# Swapping interface residues on a nanobody against a DUF433 protein

The target is a bacterial DUF433 domain-containing protein: MTQELLKRITIDPDICHGKPTIRGLRYPVDNMLELMASGMTMEELLADYPDLEKEDFLACINYAAKLTQIKSIYRLAS

The starting nanobody, numbered sequentially rather than by an antibody scheme: QVQLQESGGGLVQPGGSLRLSCAASGFSFYIFRMSWVRQAPGEGREWVSSIYGLGGRIYYADSVKGRFTIARDNVKNTLYLLMDSLKSDDTAVYYCARLLSSSDSPNNSWGQGTQVTVSS

Folding the sequences together gives this model.
């Protein structure tokens, strides 16, 4: 499941200056995480971004979660 | 820091035209739905128009349809409101807003507002 969702994350140097994006669209993962962190509900997100789906937002979360696993010493100290 | 700064307000005669601008910084402007909201003296806030980022869907309040045009320039990070056929009822402070949820949410970002006055 996590691996399937991660396939939705694209890195293309010609799209958004090579930032991680959703399915080759001009939606950077960092902006999608900001929207979710601001407290927007899934219903609000899907209404504002009708060309995205729930799995796209979950993919952004899984991508971020994967990145935090790289810092094992940092996690141990916290 | 999200910063929104309106300009272009002023005094105009009924039937006149005005163009409002909102300079945006501190966020990836093109992603977000942007809105104009106005507040007349002694009234609550009234949503005027919204424009979506990618895809460019546009919505207007019934009170301004056919008279106002919302636009955005995602290269210059600027939101516009072109107001034609202005009426005395359009007199208000006009706010540029990035509304992430309900208009009362503390997560929403607002400009300082620009005064539009329609009188003879």

Every structure and every change in binding described here is a prediction, not a measurement.

## 1. Arg98→Tyr and Asn107→Gln

The first step pairs Arg98→Tyr with Asn107→Gln in CDR3, and predicted binding is far weaker. Originally, Arg98 forms a salt bridge with target Glu34, while Asn107 rests against target Ser38 and hydrogen-bonds to its backbone. The variant cannot be placed reliably on the target. Losing the charge pair is a plausible cause, though either swap could contribute. The starting sequence remains the working design.

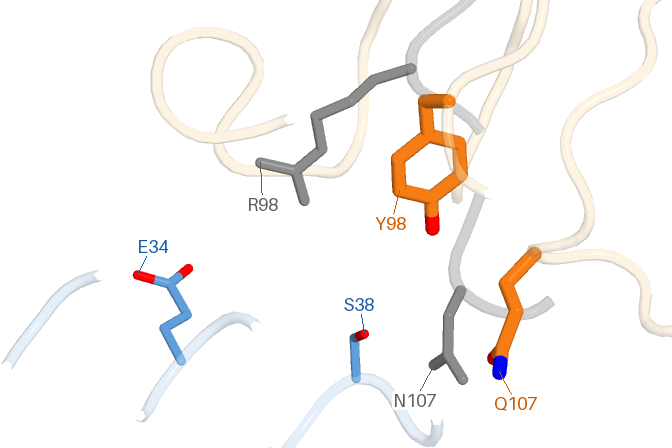
Arg98→Tyr and Asn107→Gln, with old side chains in gray, new ones in orange, and target Glu34 and Ser38 in blue. In every panel, a dashed line is a polar contact in that particular model; a bond that most other predictions lack is treated as absent in the text.

## 2. Tyr30→Arg and Arg33→Tyr

With Tyr30→Arg and Arg33→Tyr in CDR1, computed binding goes down sharply. Tyr30 ordinarily lies against target Arg26 and hydrogen-bonds to its backbone, and Arg33 pairs with target Asp48. No dependable pose emerges, but the swaps presumably take a positive charge away from an acid and put one beside another arginine. Neither is kept.

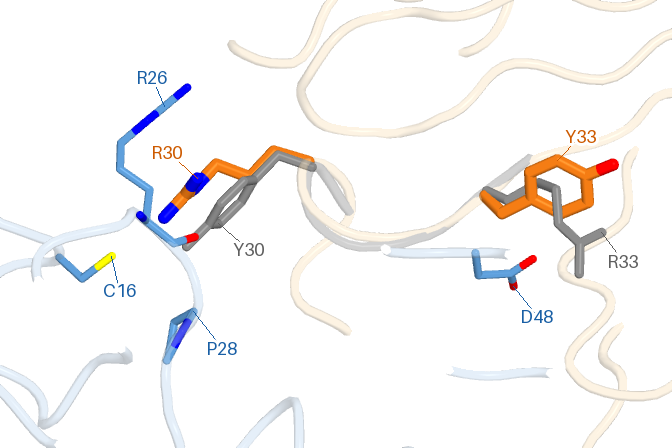
Tyr30→Arg and Arg33→Tyr laid onto the earlier pose, with target Cys16, Arg26, Pro28 and Asp48.

## 3. Gly55→Glu

Gly55→Glu in CDR2 leaves predicted binding about the same. Glycine has no lasting contact here, whereas glutamate hydrogen-bonds to target Tyr27 and sits near the like charge of target Asp51. The nanobody also shifts: its Ser28 trades a hydrogen bond to target Asn31 for bonds to target Glu34, its Ile31 meets that same glutamate, and its Tyr30 leaves target Arg26. Gains and losses may cancel, and Gly55 stays.

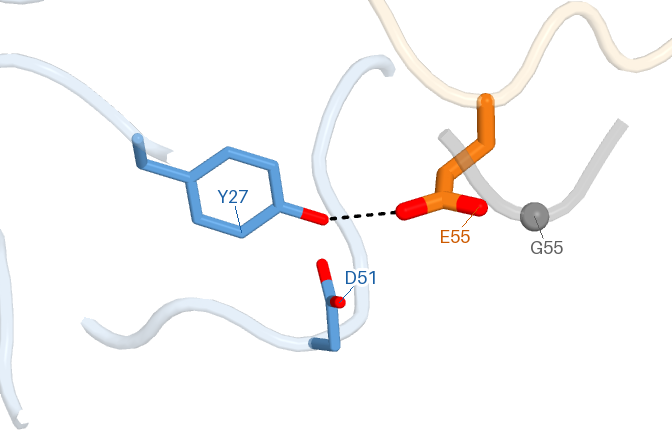
Gly55→Glu beside target Tyr27 and Asp51.

## 4. Ser28→Asn and Leu100→Phe

Ser28→Asn in CDR1 and Leu100→Phe in CDR3 are together predicted to strengthen binding greatly. Asn28 keeps the serine's hydrogen bond to target Asn31 and also packs against that residue. Where Leu100 rests only on target Ser38, Phe100 reaches target Leu35 and Met40 as well. The broad ring probably covers this largely nonpolar patch better, although this step cannot divide the credit. Both swaps enter the working design.

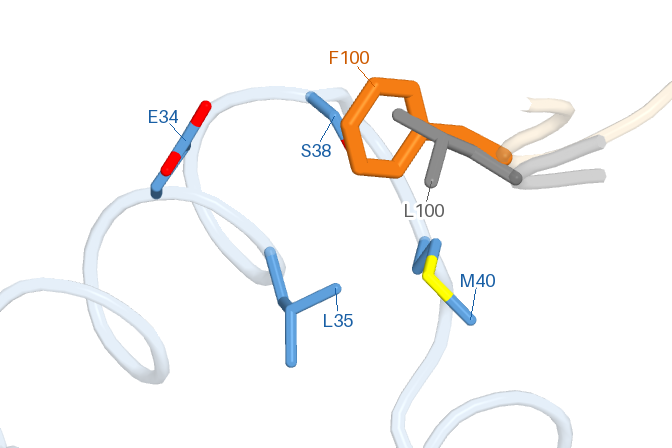
Leu100→Phe among target Glu34, Leu35, Ser38 and Met40.

## 5. Asn28→Ser

Reverting with Asn28→Ser, while Phe100 stays, has a negative predicted effect. The serine only grazes target Asn31, where asparagine both packs and hydrogen-bonds. This isolates a contribution from Asn28, likely because its longer amide side chain reaches the target's amide more comfortably. The working design keeps it.

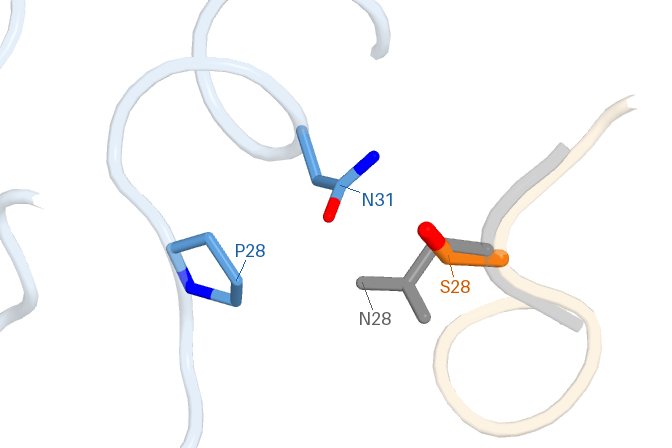
Asn28→Ser next to target Pro28 and Asn31.

## 6. Tyr52→Arg and Phe100→Tyr

Combining Tyr52→Arg in CDR2 with Phe100→Tyr in CDR3 leaves computed binding roughly level. Arg52 still lies against target Asp48 and adds target Pro50, but hydrogen-bonds to the backbone of target Ala47 instead of to Asp48. Tyr100 preserves the ring's packing and gains a hydrogen bond to target Glu34.

Meanwhile, binder Arg57 and Asn107 lose their bonds to the target backbone at Ala47 and Ser38, respectively. One swap could be masking the other, so neither is shown to be neutral alone. Neither is carried forward.

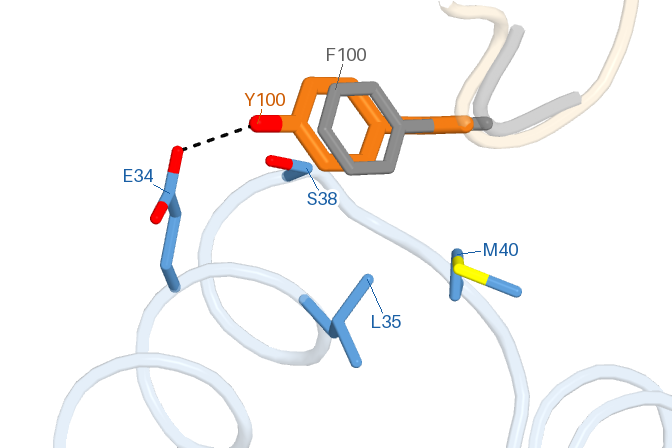
Phe100→Tyr with target Glu34, Leu35, Ser38 and Met40.

## 7. Tyr30→Arg

On its own, Tyr30→Arg is predicted to be harmful. The hydrogen bond to the backbone of target Arg26 survives, but a nearby positive charge replaces the ring's packing. Next door, binder Ile31 loses contact with target Tyr27 and Pro28. Repulsion between the arginines may be unsettling this stretch of CDR1, and Tyr30 is retained.

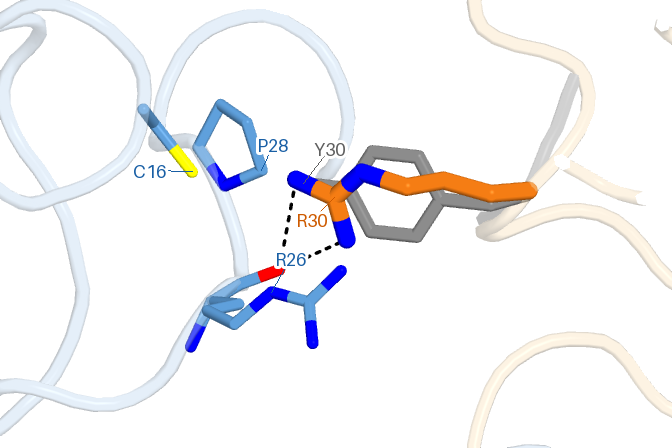
Tyr30→Arg near target Cys16, Arg26 and Pro28.

## 8. Arg98→Trp

Arg98→Trp sends computed binding steeply down. The salt bridge to target Glu34 is no longer possible, and the variant has no trustworthy bound arrangement. As in step 1, a neutral aromatic replaces the arginine, this time with no second swap to blame. The lost charge, the rigid bulk or both probably account for it, and Arg98 stays.

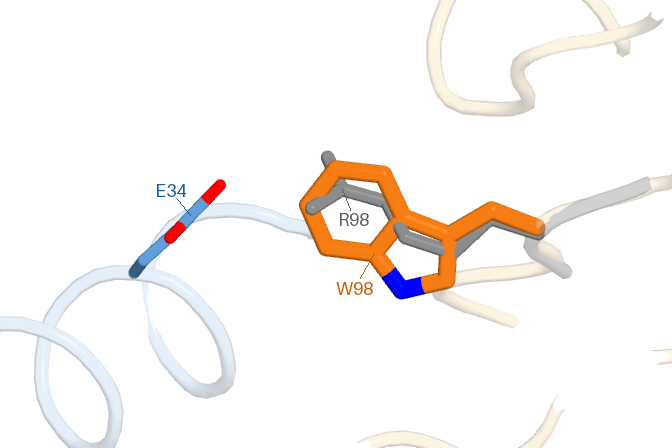
Arg98→Trp superimposed on the earlier pose, beside target Glu34.

## 9. Leu54→Ser

Leu54→Ser in CDR2 is predicted to be harmless, with no clear gain. Leucine leans on target Tyr27, while serine hydrogen-bonds to it. A tyrosine offers both a nonpolar ring and a polar hydroxyl, so one kind of contact can apparently stand in for the other. The working design continues with Leu54.

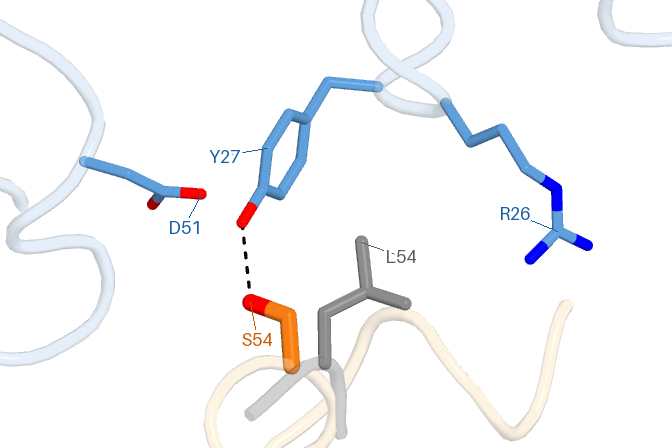
Leu54→Ser alongside target Arg26, Tyr27 and Asp51.

## 10. Tyr52→Val

The predicted effect of Tyr52→Val is positive. Valine gives up the tyrosine's hydrogen bond to target Asp48 but still packs against it. Over in CDR3, binder Ser105 gains a hydrogen bond to the backbone of target Ser38, and binder Asn107 moves its bond from that backbone to the side chain.

A compact residue at 52 may let the nanobody settle more comfortably, though the contacts do not establish the cause. Val52 joins Asn28 and Phe100 in the working design.

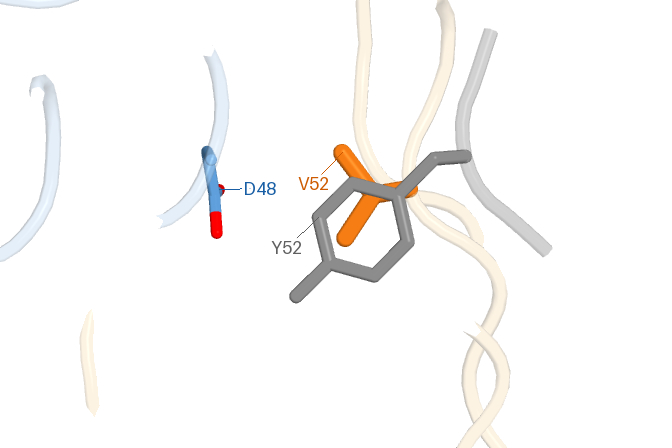
Tyr52→Val against target Asp48.

## 11. Phe100→Arg and Ser101→Asp

After Phe100→Arg and Ser101→Asp, predicted binding is much weaker. Phe100 normally covers target Leu35, Ser38 and Met40, while Ser101 just brushes target Gly39, Met40 and Glu44. The new pose is too uncertain to read. Arginine probably suits the nonpolar patch poorly, and aspartate may be repelled by Glu44, but their effects cannot be separated. Both are dropped.

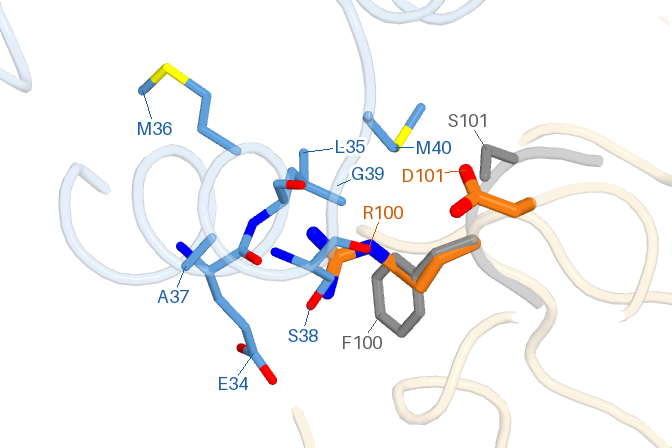
Phe100→Arg and Ser101→Asp laid onto the earlier pose, along target Glu34 through Met40.

## 12. Tyr30→Trp

Tyr30→Trp is predicted to weaken binding severely. Like tyrosine, tryptophan packs against target Arg26 and hydrogen-bonds to its backbone, so the contacts do not explain the loss. The larger ring system may fit awkwardly, but that is a guess. Being aromatic appears insufficient here, and Tyr30 remains.

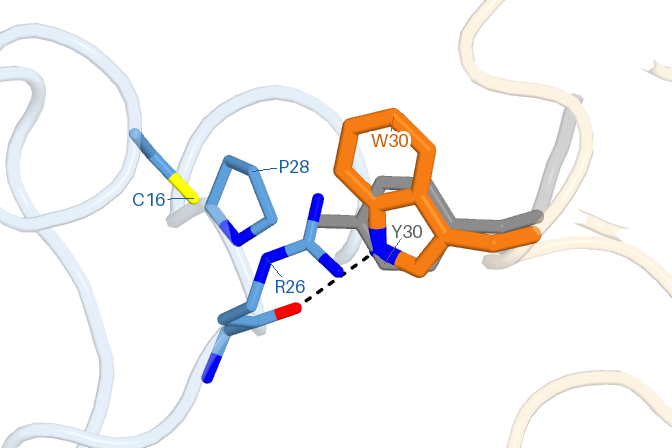
Tyr30→Trp with target Cys16, Arg26 and Pro28.

## 13. Phe32→Met and Arg33→His

The CDR1 pair Phe32→Met and Arg33→His has a strongly negative predicted effect. In the working design, Phe32 sits on target Glu34 and Leu35, and Arg33 makes the salt bridge to target Asp48. The variant finds no convincing placement. Histidine is shorter and mostly uncharged, and methionine lacks a flat, rigid face, so either could be responsible. The pair is discarded.

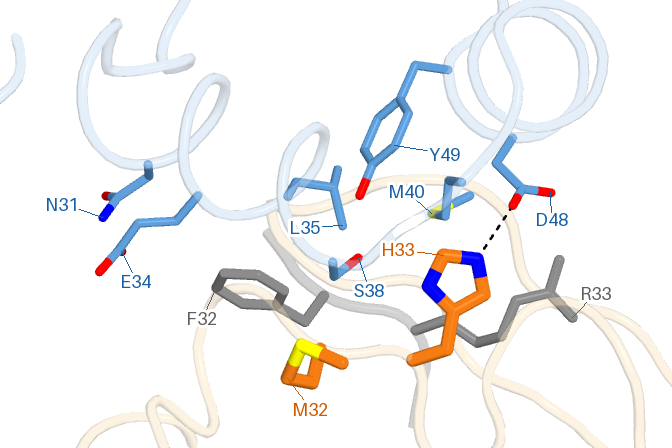
Phe32→Met and Arg33→His amid target residues including Glu34, Leu35, Asp48 and Tyr49.

## 14. Val52→Tyr and Phe100→Pro

Making Val52→Tyr together with Phe100→Pro takes computed binding far down. Tyr52 touches target Ala47 as well as Asp48, but Pro100 holds none of the phenylalanine's contacts. Binder Leu99 picks up target Leu35, while binder Ser105 and Asn107 lose their hydrogen bonds to target Ser38.

Proline removes the aromatic surface and restricts the backbone, which may reshape CDR3. The swap from step 10 is also undone, so proline cannot take all the blame. The working design is unchanged.

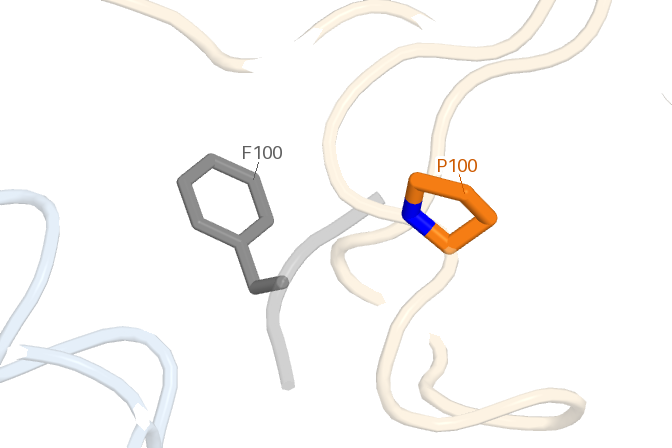
Phe100→Pro with the old binder laid onto the new pose and no target residue near enough to draw.

## 15. Tyr30→Arg with Val52 in place

Tyr30→Arg returns in the Val52 background, and predicted binding is weaker. This time the arginine keeps both the packing against target Arg26 and the bond to its backbone, yet the like charges remain close. Binder Ile31 again suffers, losing target Tyr27 and Met32. A similar pattern in two backgrounds supports the idea of a charge mismatch that disturbs the neighboring residue. The swap is set aside.

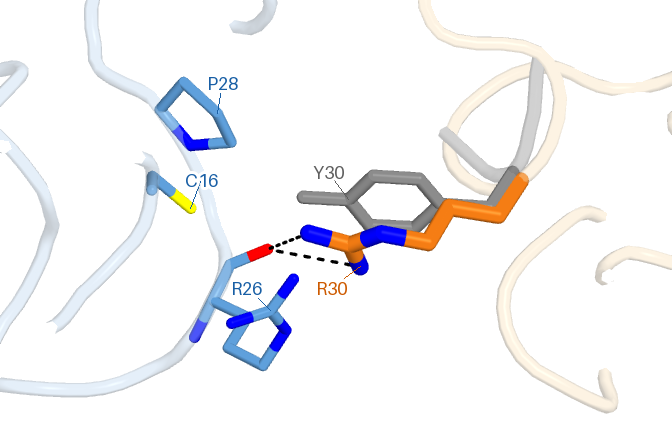
Tyr30→Arg beside target Cys16, Arg26 and Pro28.

## 16. Tyr30→Trp and Ser101→Asp

Together, Tyr30→Trp and Ser101→Asp are predicted to be very harmful. Trp30 stays against target Arg26 without the backbone hydrogen bond, and Asp101 makes no persistent contact where serine skims the surface. Target Ser38 also loses its bond from binder Ser105 and its packing with binder Asn107. Since Trp30 alone causes a large predicted loss, this says little about Asp101. Neither is adopted.

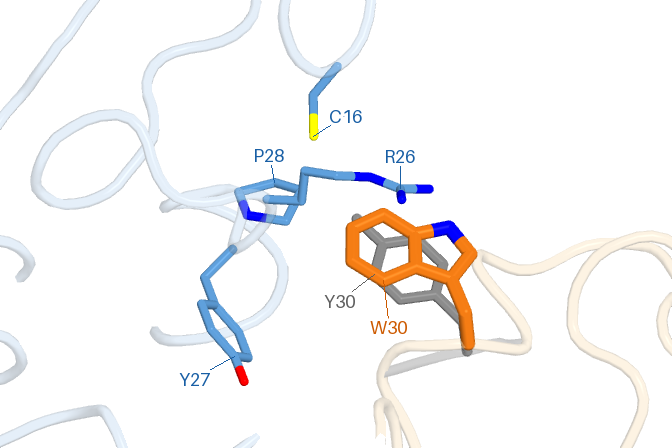
Tyr30→Trp near target Cys16, Arg26, Tyr27 and Pro28.

## 17. Asn107→Ser

Computed binding hardly moves with Asn107→Ser. Asparagine packs and hydrogen-bonds at target Ser38, which the shorter serine scarcely reaches, and binder Ser105 loses its bond there too. These contacts therefore seem dispensable, which makes them a doubtful explanation for the gain in step 10. Asn107 stays.

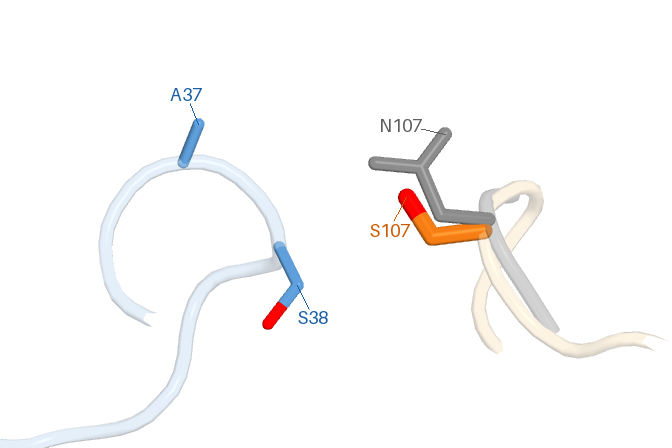
Asn107→Ser next to target Ala37 and Ser38.

## 18. Phe100→Tyr

Taken alone, Phe100→Tyr is predicted to weaken binding. The ring still covers target Leu35, Ser38 and Met40 and adds a hydrogen bond to target Glu34, while binder Asn107 stops packing against Ser38. The new bond may not repay the cost of stripping water from the hydroxyl and the acid. In step 6, the different residue at position 52 could have hidden such a cost. Phe100 is kept.

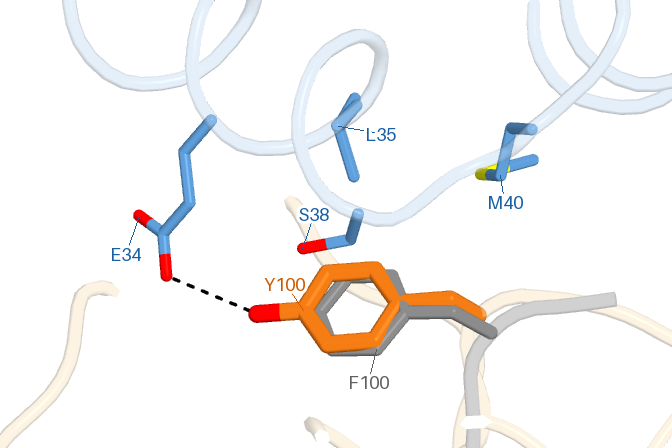
Phe100→Tyr among target Glu34, Leu35, Ser38 and Met40.

## What this target wants from a binder

The best design overall carries Ser28→Asn, Tyr52→Val and Leu100→Phe, and its predicted binding is far stronger than the starting nanobody's, with a confidently modelled interface.

Its sequence: QVQLQESGGGLVQPGGSLRLSCAASGFNFYIFRMSWVRQAPGEGREWVSSIVGLGGRIYYADSVKGRFTIARDNVKNTLYLLMDSLKSDDTAVYYCARLFSSSDSPNNSWGQGTQVTVSS

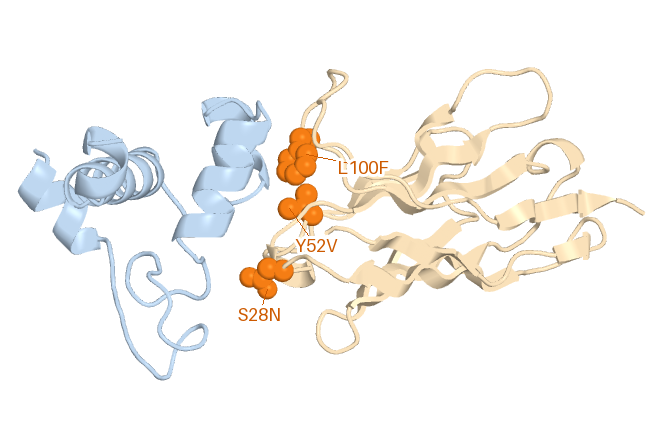
The whole final complex, with the target in pale blue, the binder in pale orange and side chains that differ from the start as orange spheres.

The predictions favor arginines at binder positions 98 and 33, paired with target Glu34 and Asp48. The case for Arg98 is firmer, because Arg33 is only ever changed alongside another residue. They also favor phenylalanine at 100 over target Leu35, Ser38 and Met40, asparagine at 28 against target Asn31, tyrosine at 30 against target Arg26, and a compact valine at 52 beside target Asp48.

Binder Ile31 and Phe32 supply further nonpolar packing in the model, though neither is tested alone. There appears to be more freedom at binder positions 54, 55 and 107, where the swaps tried leave predicted binding about level.

The predictions argue against arginine or tryptophan at 30, an aromatic in place of Arg98, and even an added hydroxyl on Phe100. Arginine and proline at 100 also fare badly, though only as parts of pairs. Overall, they favor matched charges and well-fitting side chains over simply adding hydrogen bonds.